# Mutating a minibinder against a bacterial carrier protein

The target was a bacterial carrier domain-containing protein, and the sequence used may represent just one domain of it. Its binding site was a stretch of helices and adjoining loops, with exposed hydrophobic side chains among polar and acidic ones.

Target sequence: MIKDIVFEAVKSVNKELKNKDLEVVSEETILFERLDSMAILDLILEIEGSIQVEYGRYIQVADDTMMDAIKTPFKTVGTLVEFIEGKV

Starting design, an 89-residue minibinder: QLEEKEEFKARMFELAEDVIEMVKENGTDDPEEVMALLREFRRELRELVKEFEDTYALDMESDEFKYEVLFLYLKIAKAAFREVAKAAQ

In silico complex, binder last:
């Protein structure tokens, strides 16, 4: 469920970004390094929007740890999925 | 180039502060309104990027601007979350 939301959000964002390294999405897919500034915001809002539709509430998919390159949940698709699953 | 980068950055921060003021003045206890505010920030930021398009191309992929965009998103989201928490009390 959360995994599907994140996978589809990455594919949706990549429609404009057109990064070949994001065309096939898996939990090992690297995220932060492959997104530009608008794309990462697009990804966050796409996921938050899908969660709002499915769960009926706003769940912030990022926190201050995203500013820390070691702790950030945005390293890979898998780390982001785990982070969000811990919040729902 | 440096002056235009600093101008863009100042405009970006001002945009985020305007959104935060709307949250504080109007309040929001509705997830749909939180999402609408965040989408408004994104829409206005995209317009600002287009305005600086010829200058900004050097920096859109930089980690510096990724972190600045994320920082502003966090400020807006925290402000919106605080208003939801206040309304619940």
């Amino acid at each position: 469920m959360i995994k599907d939301i994140v996978f589809e959000a990455v594919k949706s964002v990549n429609k404009e970004l057109k990064n070949k390294d994001l065309e096939v999405v898996s939990e090992e897919t690297i995220l932060f390094e492959r997104l530009d500034s608008m794309a990462i915001l697009d990804l966050i809002l796409e996921i938050e929007g899908s969660i709002q539709v499915e769960y009926g509430r706003y769940i912030q998919v990022a926190d201050d740890t995203m500013m820390d390159a070691i702790k950030t949940p945005f390293k890979t698709v898998g780390t982001l999925v785990e982070f969000i699953e811990g919040k729902v | 180039q440096l002056e235009e980068k600093e101008e863009f950055k100042a405009r970006m921060f001002e945009l985020a502060e305007d959104v935060i003021e709307m949250v504080k003045e109007n309040g929001t206890d509705d997830p749909e309104e939180v999402m609408a505010l965040l989408r408004e920030f994104r829409r206005e930021l995209r317009e600002l990027v287009k305005e600086f398009e010829d200058t900004y191309a050097l920096d859109m992929e930089s980690d510096e601007f990724k972190y600045e965009v994320l920082f502003l998103y966090l400020k807006i989201a925290k402000a919106a979350f605080r208003e939801v928490a206040k309304a619940a009390q």

All structures and binding outcomes here were predicted by computer rather than measured. Each round made a mutation in the working design, the best binder up to that point, and was judged against it.

1. Val34Ile, in the binder's second helix, was predicted to enhance affinity. Valine had rested against Tyr58 in a target loop, and isoleucine kept that contact while binder Pro31 gained one with target Gly56. The extra carbon probably let this end of the helix fit the loop more snugly. Ile34 was carried forward.

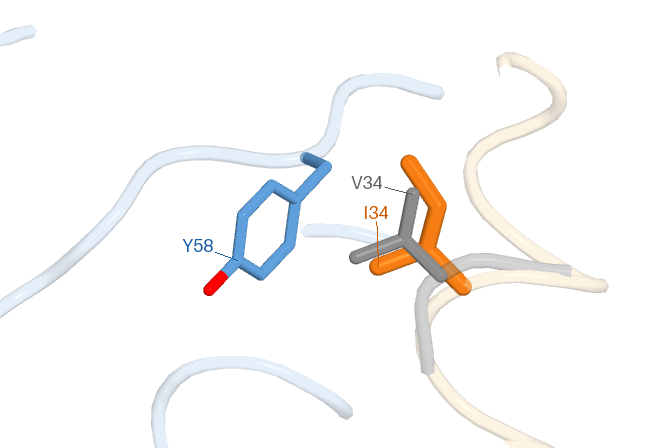
Val34Ile beside target Tyr58, with the old side chain in gray, the new one in orange and the target in blue. Throughout, dashed lines are the polar contacts of just the one model drawn; the text goes by what most predictions agree on, which may be fewer bonds.

2. Under Arg42Glu, also in the second helix, the modelled interface became neither stronger nor weaker. Glutamate still touched target Leu41 and Leu45, but the salt bridge to target Asp42 gave way to a close pairing of like charges. Binder Arg39 meanwhile reached target Leu45 and formed a salt bridge with target Glu46, which may have offset the cost. The working design kept Arg42.

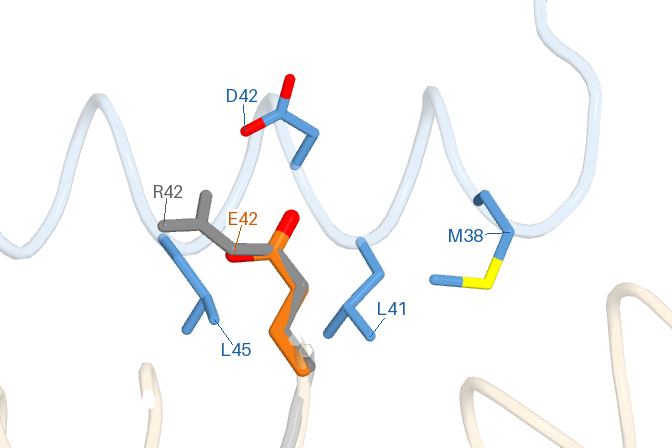
Arg42Glu with target Met38, Leu41, Asp42 and Leu45.

3. Tyr73Asn, in the binder's third helix, was a large predicted loss for binding. Tyrosine had lain across target Leu41, Ile44 and Leu45 and hydrogen-bonded to target Glu48. The variant could not be placed reliably on the target, so its contacts were unknown, but a short, polar asparagine would be a poor cover for that hydrophobic patch. Tyr73 stayed.

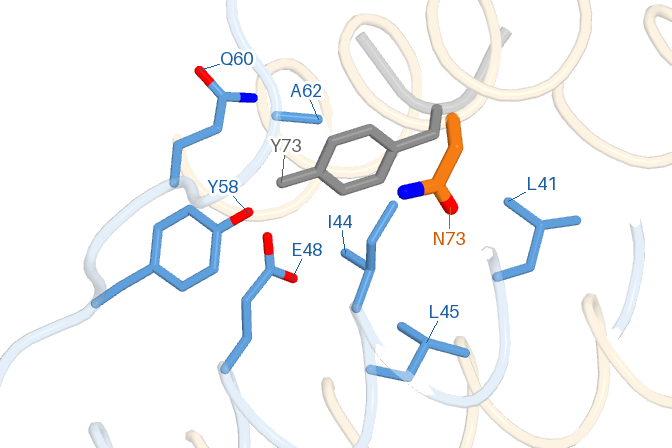
Tyr73Asn with target residues including Leu41, Ile44, Leu45 and Glu48.

4. Met60Ala, in the loop before the binder's third helix, was computed to be affinity-neutral. The hydrogen bonds to target Ser37 survived, as they came from the binder's backbone. Methionine's contact with target Met38 disappeared, as did that of binder Phe65 with Ser37, but binder Val49 and Tyr56 engaged Met38 and perhaps compensated. The mutation was not adopted.

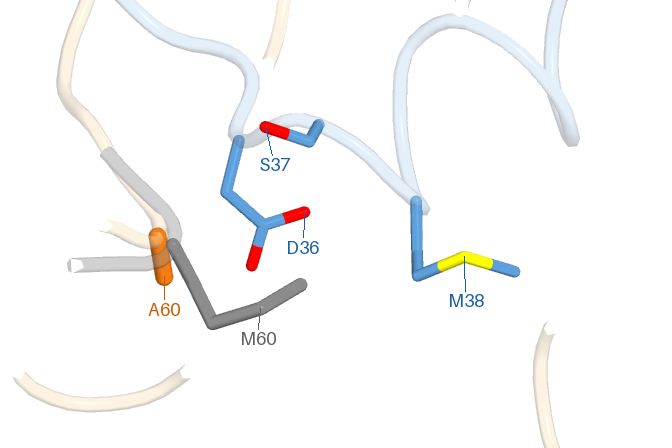
Met60Ala with target Asp36, Ser37 and Met38.

5. With Phe41Ile, in the binder's second helix, the predicted interface became weaker. The phenyl ring had reached target Leu41, whereas the shorter isoleucine found no lasting partner on the target. Binder Met60 also lost its backbone hydrogen bonds to target Ser37, suggesting that the ring helped position more than its immediate surroundings. Phe41 was retained.

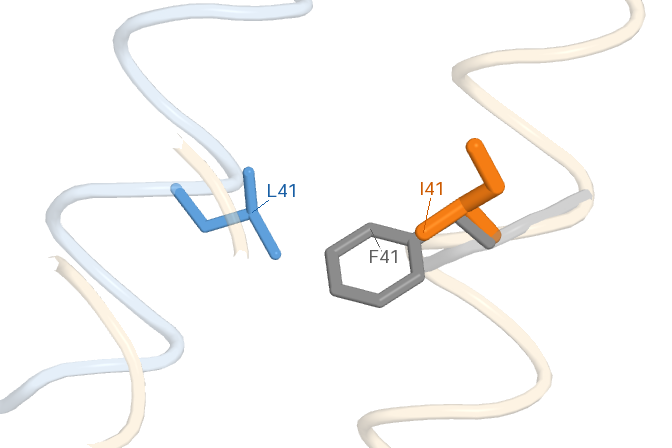
Phe41Ile with target Leu41.

6. Leu38Lys, in the binder's second helix, was a predicted gain for binding. Leucine had made nonpolar contacts with target Leu45 and Tyr58. Lysine still leaned on Leu45, and it added a salt bridge to target Glu48 and hydrogen bonds to target Tyr58 and Gln60. A hydrocarbon stem with a charged tip seemed well suited to this border between hydrophobic and polar surface. Elsewhere, binder Val49, Phe71 and Tyr73 gained contacts while Pro31 and Met35 gave some up. Lys38 joined Ile34 in the working design.

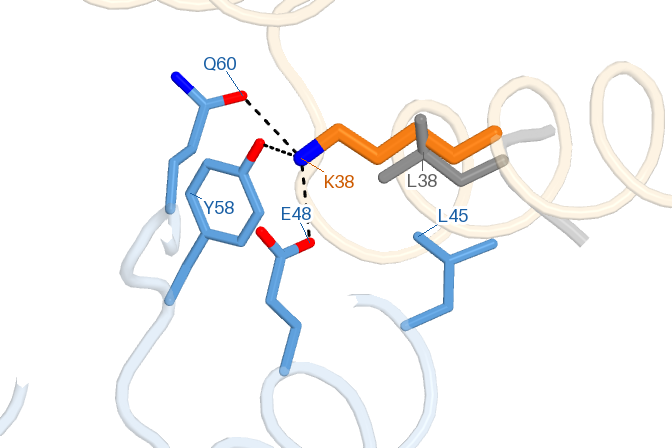
Leu38Lys with target Leu45, Glu48, Tyr58 and Gln60.

7. Val69Ile, in the binder's third helix, was predicted to reduce affinity. Valine had touched target Leu41, but isoleucine met the polar target Ser37 instead, and binder Lys38 lost its hydrogen bond to target Gln60. The added carbon may not have fitted the space beside Leu41. Val69 stayed.

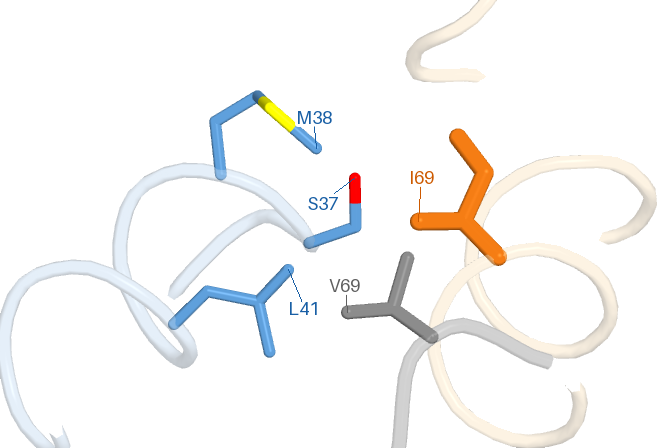
Val69Ile with target Ser37, Met38 and Leu41.

8. Under Tyr73Phe, the modelled interface became much weaker. The ring still covered target Leu41 and Ile44 and traded target Ala62 for Leu45, but without a hydroxyl it could not hydrogen-bond to target Glu48. Binder Lys38 also let go of target Gln60, and binder Phe41 of target Leu41. Since the two side chains differ only by that hydroxyl, its bond probably helped hold the helix in register. Tyr73 was kept.

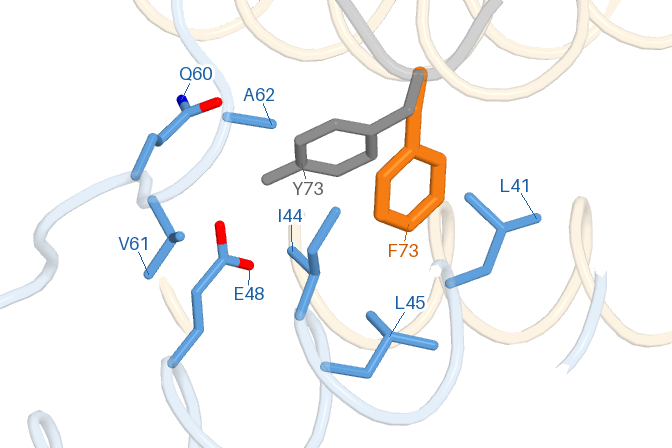
Tyr73Phe with target residues including Leu41, Ile44, Leu45, Glu48 and Ala62.

9. Leu74Val, in the binder's third helix, was a large computed loss for binding. Leucine had sat against target Ala62, Asp63 and Met66, and valine kept the latter two but exchanged Ala62 for Met67. Target Gln60 lost its hydrogen bonds to binder Lys38 and the backbone of binder Ala77. Leucine's longer reach may have been needed to seat the helix along this target loop, and it was retained.

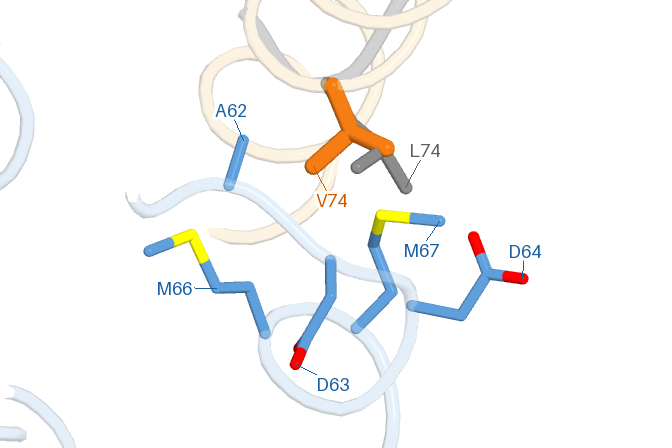
Leu74Val with target Ala62, Asp63, Asp64, Met66 and Met67.

10. Pro31Val, early in the binder's second helix, was predicted to reduce affinity sharply. Valine preserved the contact with target Tyr58 and added one with target Gln52, although binder Lys38 no longer bonded to target Gln60. These changes hardly explained so large an effect; proline's rigid backbone may have helped shape the start of the helix. Pro31 stayed.

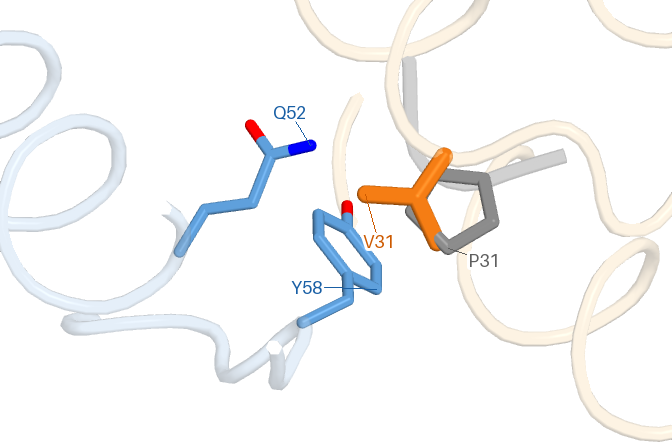
Pro31Val with target Gln52 and Tyr58.

11. With Arg46Glu, in the binder's second helix, the predicted interface became far weaker. Arginine had formed salt bridges with target Glu16 and Asp42, whereas glutamate only touched target Met38. Reversing the charge probably turned attraction to this acidic patch into repulsion, and new contacts by binder Pro31 and Glu32 did not make up for it. The working design kept Arg46.

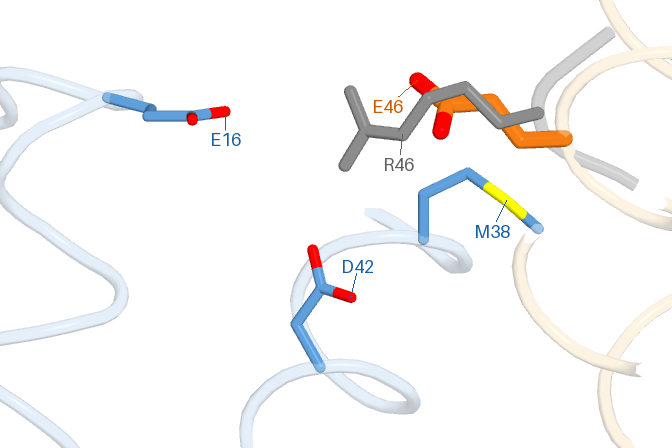
Arg46Glu with target Glu16, Met38 and Asp42.

12. Phe71Tyr, in the binder's third helix, was a predicted loss for binding. Either ring lay against target Met67, and binder Arg46 and Phe65 even gained contacts, so the contacts did not account for the result. The new hydroxyl may have been costly to shield from water without a bonding partner on the target. Phe71 was retained.

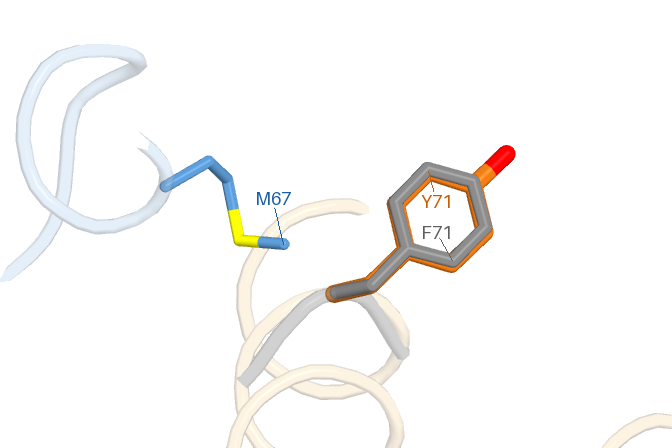
Phe71Tyr with target Met67.

13. Tyr73Thr was computed to be strongly affinity-reducing. Threonine reached target Ile44 but lost tyrosine's contacts with target Leu41 and Ala62 and its hydrogen bond to target Glu48. The bonds from binder Lys38 and Ala77 to target Gln60 went too. Together with the asparagine and phenylalanine variants, this suggested that the position needed both a broad ring and a hydroxyl at its far end. Tyr73 stayed.

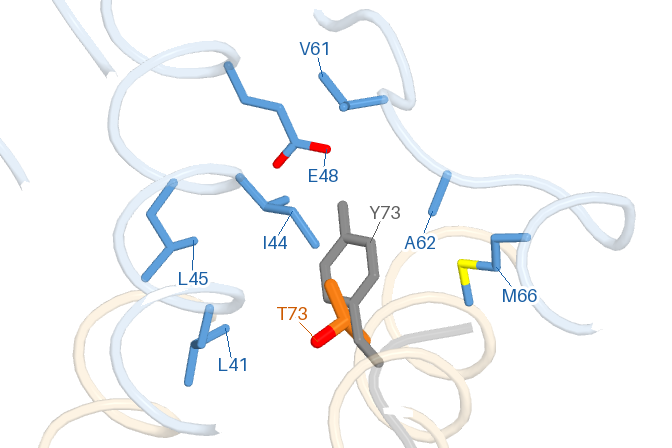
Tyr73Thr with target residues including Leu41, Ile44, Glu48 and Ala62.

14. Under Asp63Gln, early in the binder's third helix, the modelled interface became much weaker. Aspartate had only grazed target Phe32, and glutamine merely brushed target Phe32 and Glu33, so direct contact explained little. However, binder Met60 lost its bond to the backbone of target Ser37, and binder Ala77 its bond to target Gln60. Aspartate often stabilizes the beginning of a helix, and here it may have steadied the preceding loop as well. Asp63 was kept.

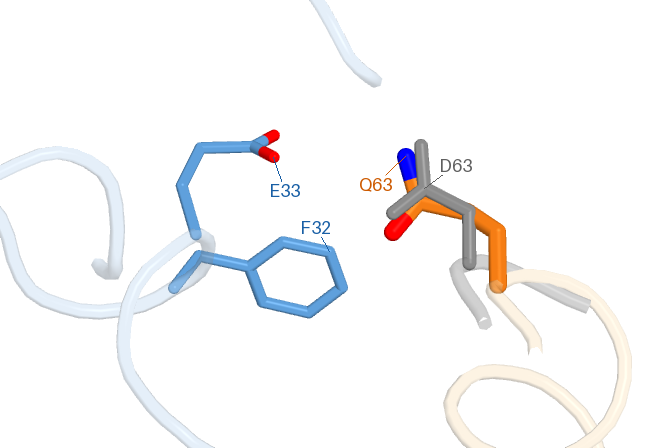
Asp63Gln with target Phe32 and Glu33.

15. Met60Ala, now made in the working design containing Lys38, was a predicted loss for binding. The backbone hydrogen bonds to target Ser37 again survived, but methionine's close packing against that residue was lost, while binder Arg46 gained a contact with target Met38. Binder Val49 already touched Met38, so it may have had less compensation to offer than in round 4. The same mutation could thus fare differently in a new background, and Met60 stayed.

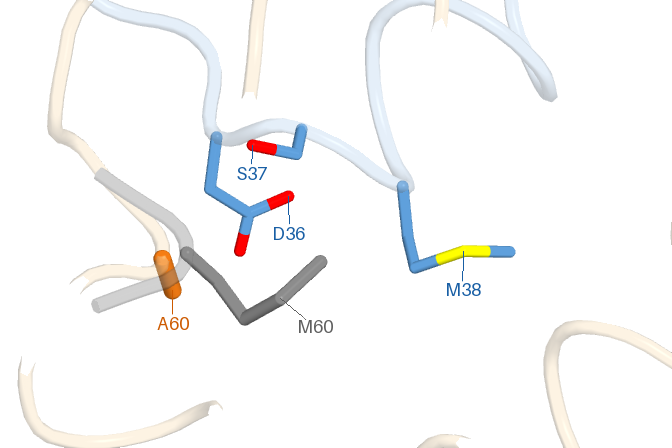
Met60Ala with target Asp36, Ser37 and Met38.

16. Glu61Arg, in the same binder loop, was predicted to lower affinity. Glutamate had scarcely reached target Asp36, whereas arginine formed salt bridges with target Glu16 and Asp36, touched target Met38 and bonded through its backbone to target Ser37. In exchange, binder Met60 lost its bond to the Ser37 backbone, binder Lys66 its contact with Asp36, and binder Lys38 its bond to target Gln60. The new charge pairs apparently came at the price of a better overall arrangement. Glu61 was retained.

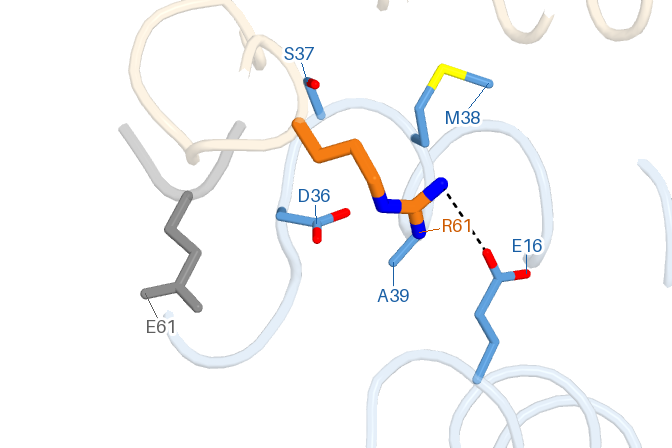
Glu61Arg, with the old binder laid onto the new pose, beside target Glu16, Asp36, Ser37, Met38 and Ala39.

17. With Phe41Tyr, the predicted interface became far weaker. The ring still met target Leu41, but contacts shifted elsewhere: despite some gains, binder Lys38, Phe71 and Tyr73 parted from target Gln60, Met67 and Ala62, respectively. A hydroxyl in this hydrophobic setting may have disturbed how the binder's helices sat together. Phe41 stayed.

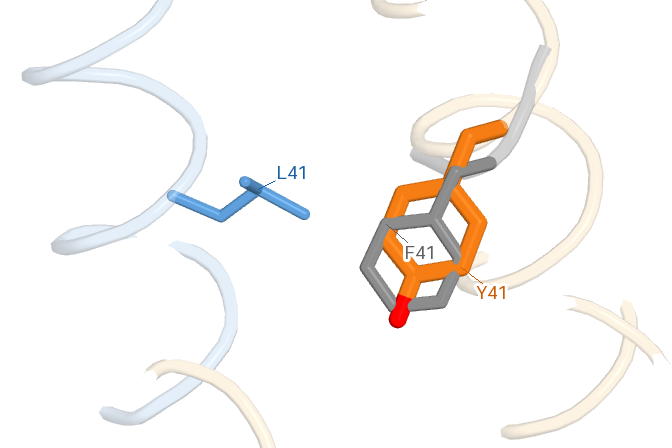
Phe41Tyr with target Leu41.

18. Asp63Glu was a computed loss for binding. The longer side chain made fuller contact with target Phe32, and target Met38 exchanged binder Val49 for Arg46, neither of which clearly explained the decline. Glutamate cost less than glutamine had, suggesting that both the negative charge and the short length of aspartate mattered. Asp63 was kept.

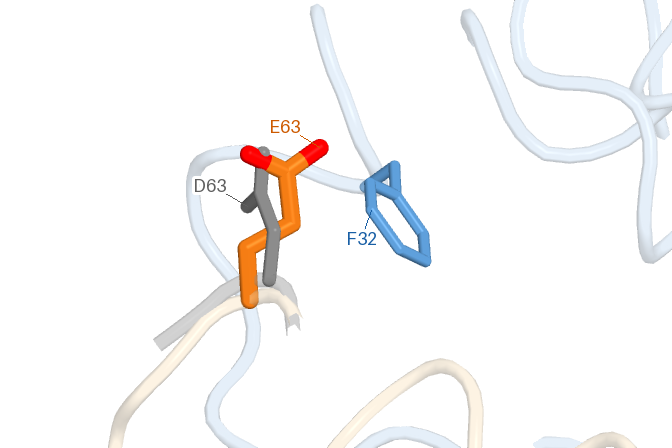
Asp63Glu with target Phe32.

The best design overall was the one from round 6, carrying Val34Ile and Leu38Lys. It was predicted to bind far better than the starting design, and its interface was modelled with confidence.

Final design: QLEEKEEFKARMFELAEDVIEMVKENGTDDPEEIMALKREFRRELRELVKEFEDTYALDMESDEFKYEVLFLYLKIAKAAFREVAKAAQ

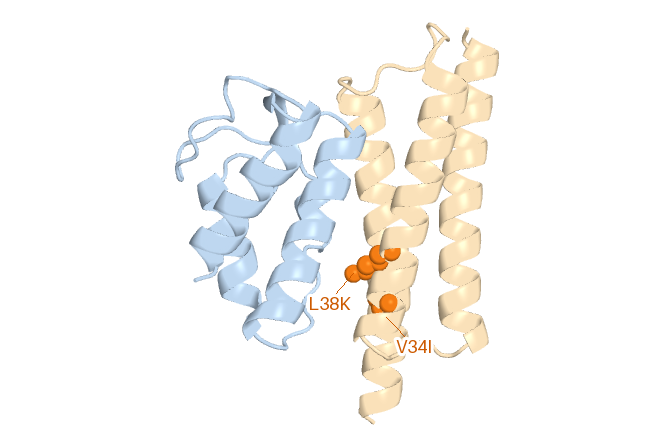
The final complex, with the target in pale blue, the binder in pale orange and the side chains from Val34Ile and Leu38Lys as orange spheres.

Against this target, the predictions favored a binder that covered the hydrophobic patch of target Leu41, Ile44 and Leu45 with closely fitting side chains. Binder Tyr73 was central, supplying a ring for the patch and a hydroxyl for target Glu48, with Phe41 and Val69 alongside. The target's Tyr58 was best met by binder Pro31 and Ile34, and its stretch from Ala62 to Met67 by binder Leu74 and Phe71.

Around that core, they favored long, positive side chains facing the target's acids, notably binder Lys38 for target Glu48 and binder Arg46 for target Glu16 and Asp42; binder position 42 was more tolerant. They also favored preserving binder Met60, Glu61 and Asp63, in and beside the loop whose backbone bonded to target Ser37. The changes to avoid in the binder were smaller side chains at 41, 73 or 74, a bulkier one at 69, added hydroxyls at 41 or 71, a negative charge at 46, loss of the proline at 31, and new salt bridges that displaced the loop's existing contacts.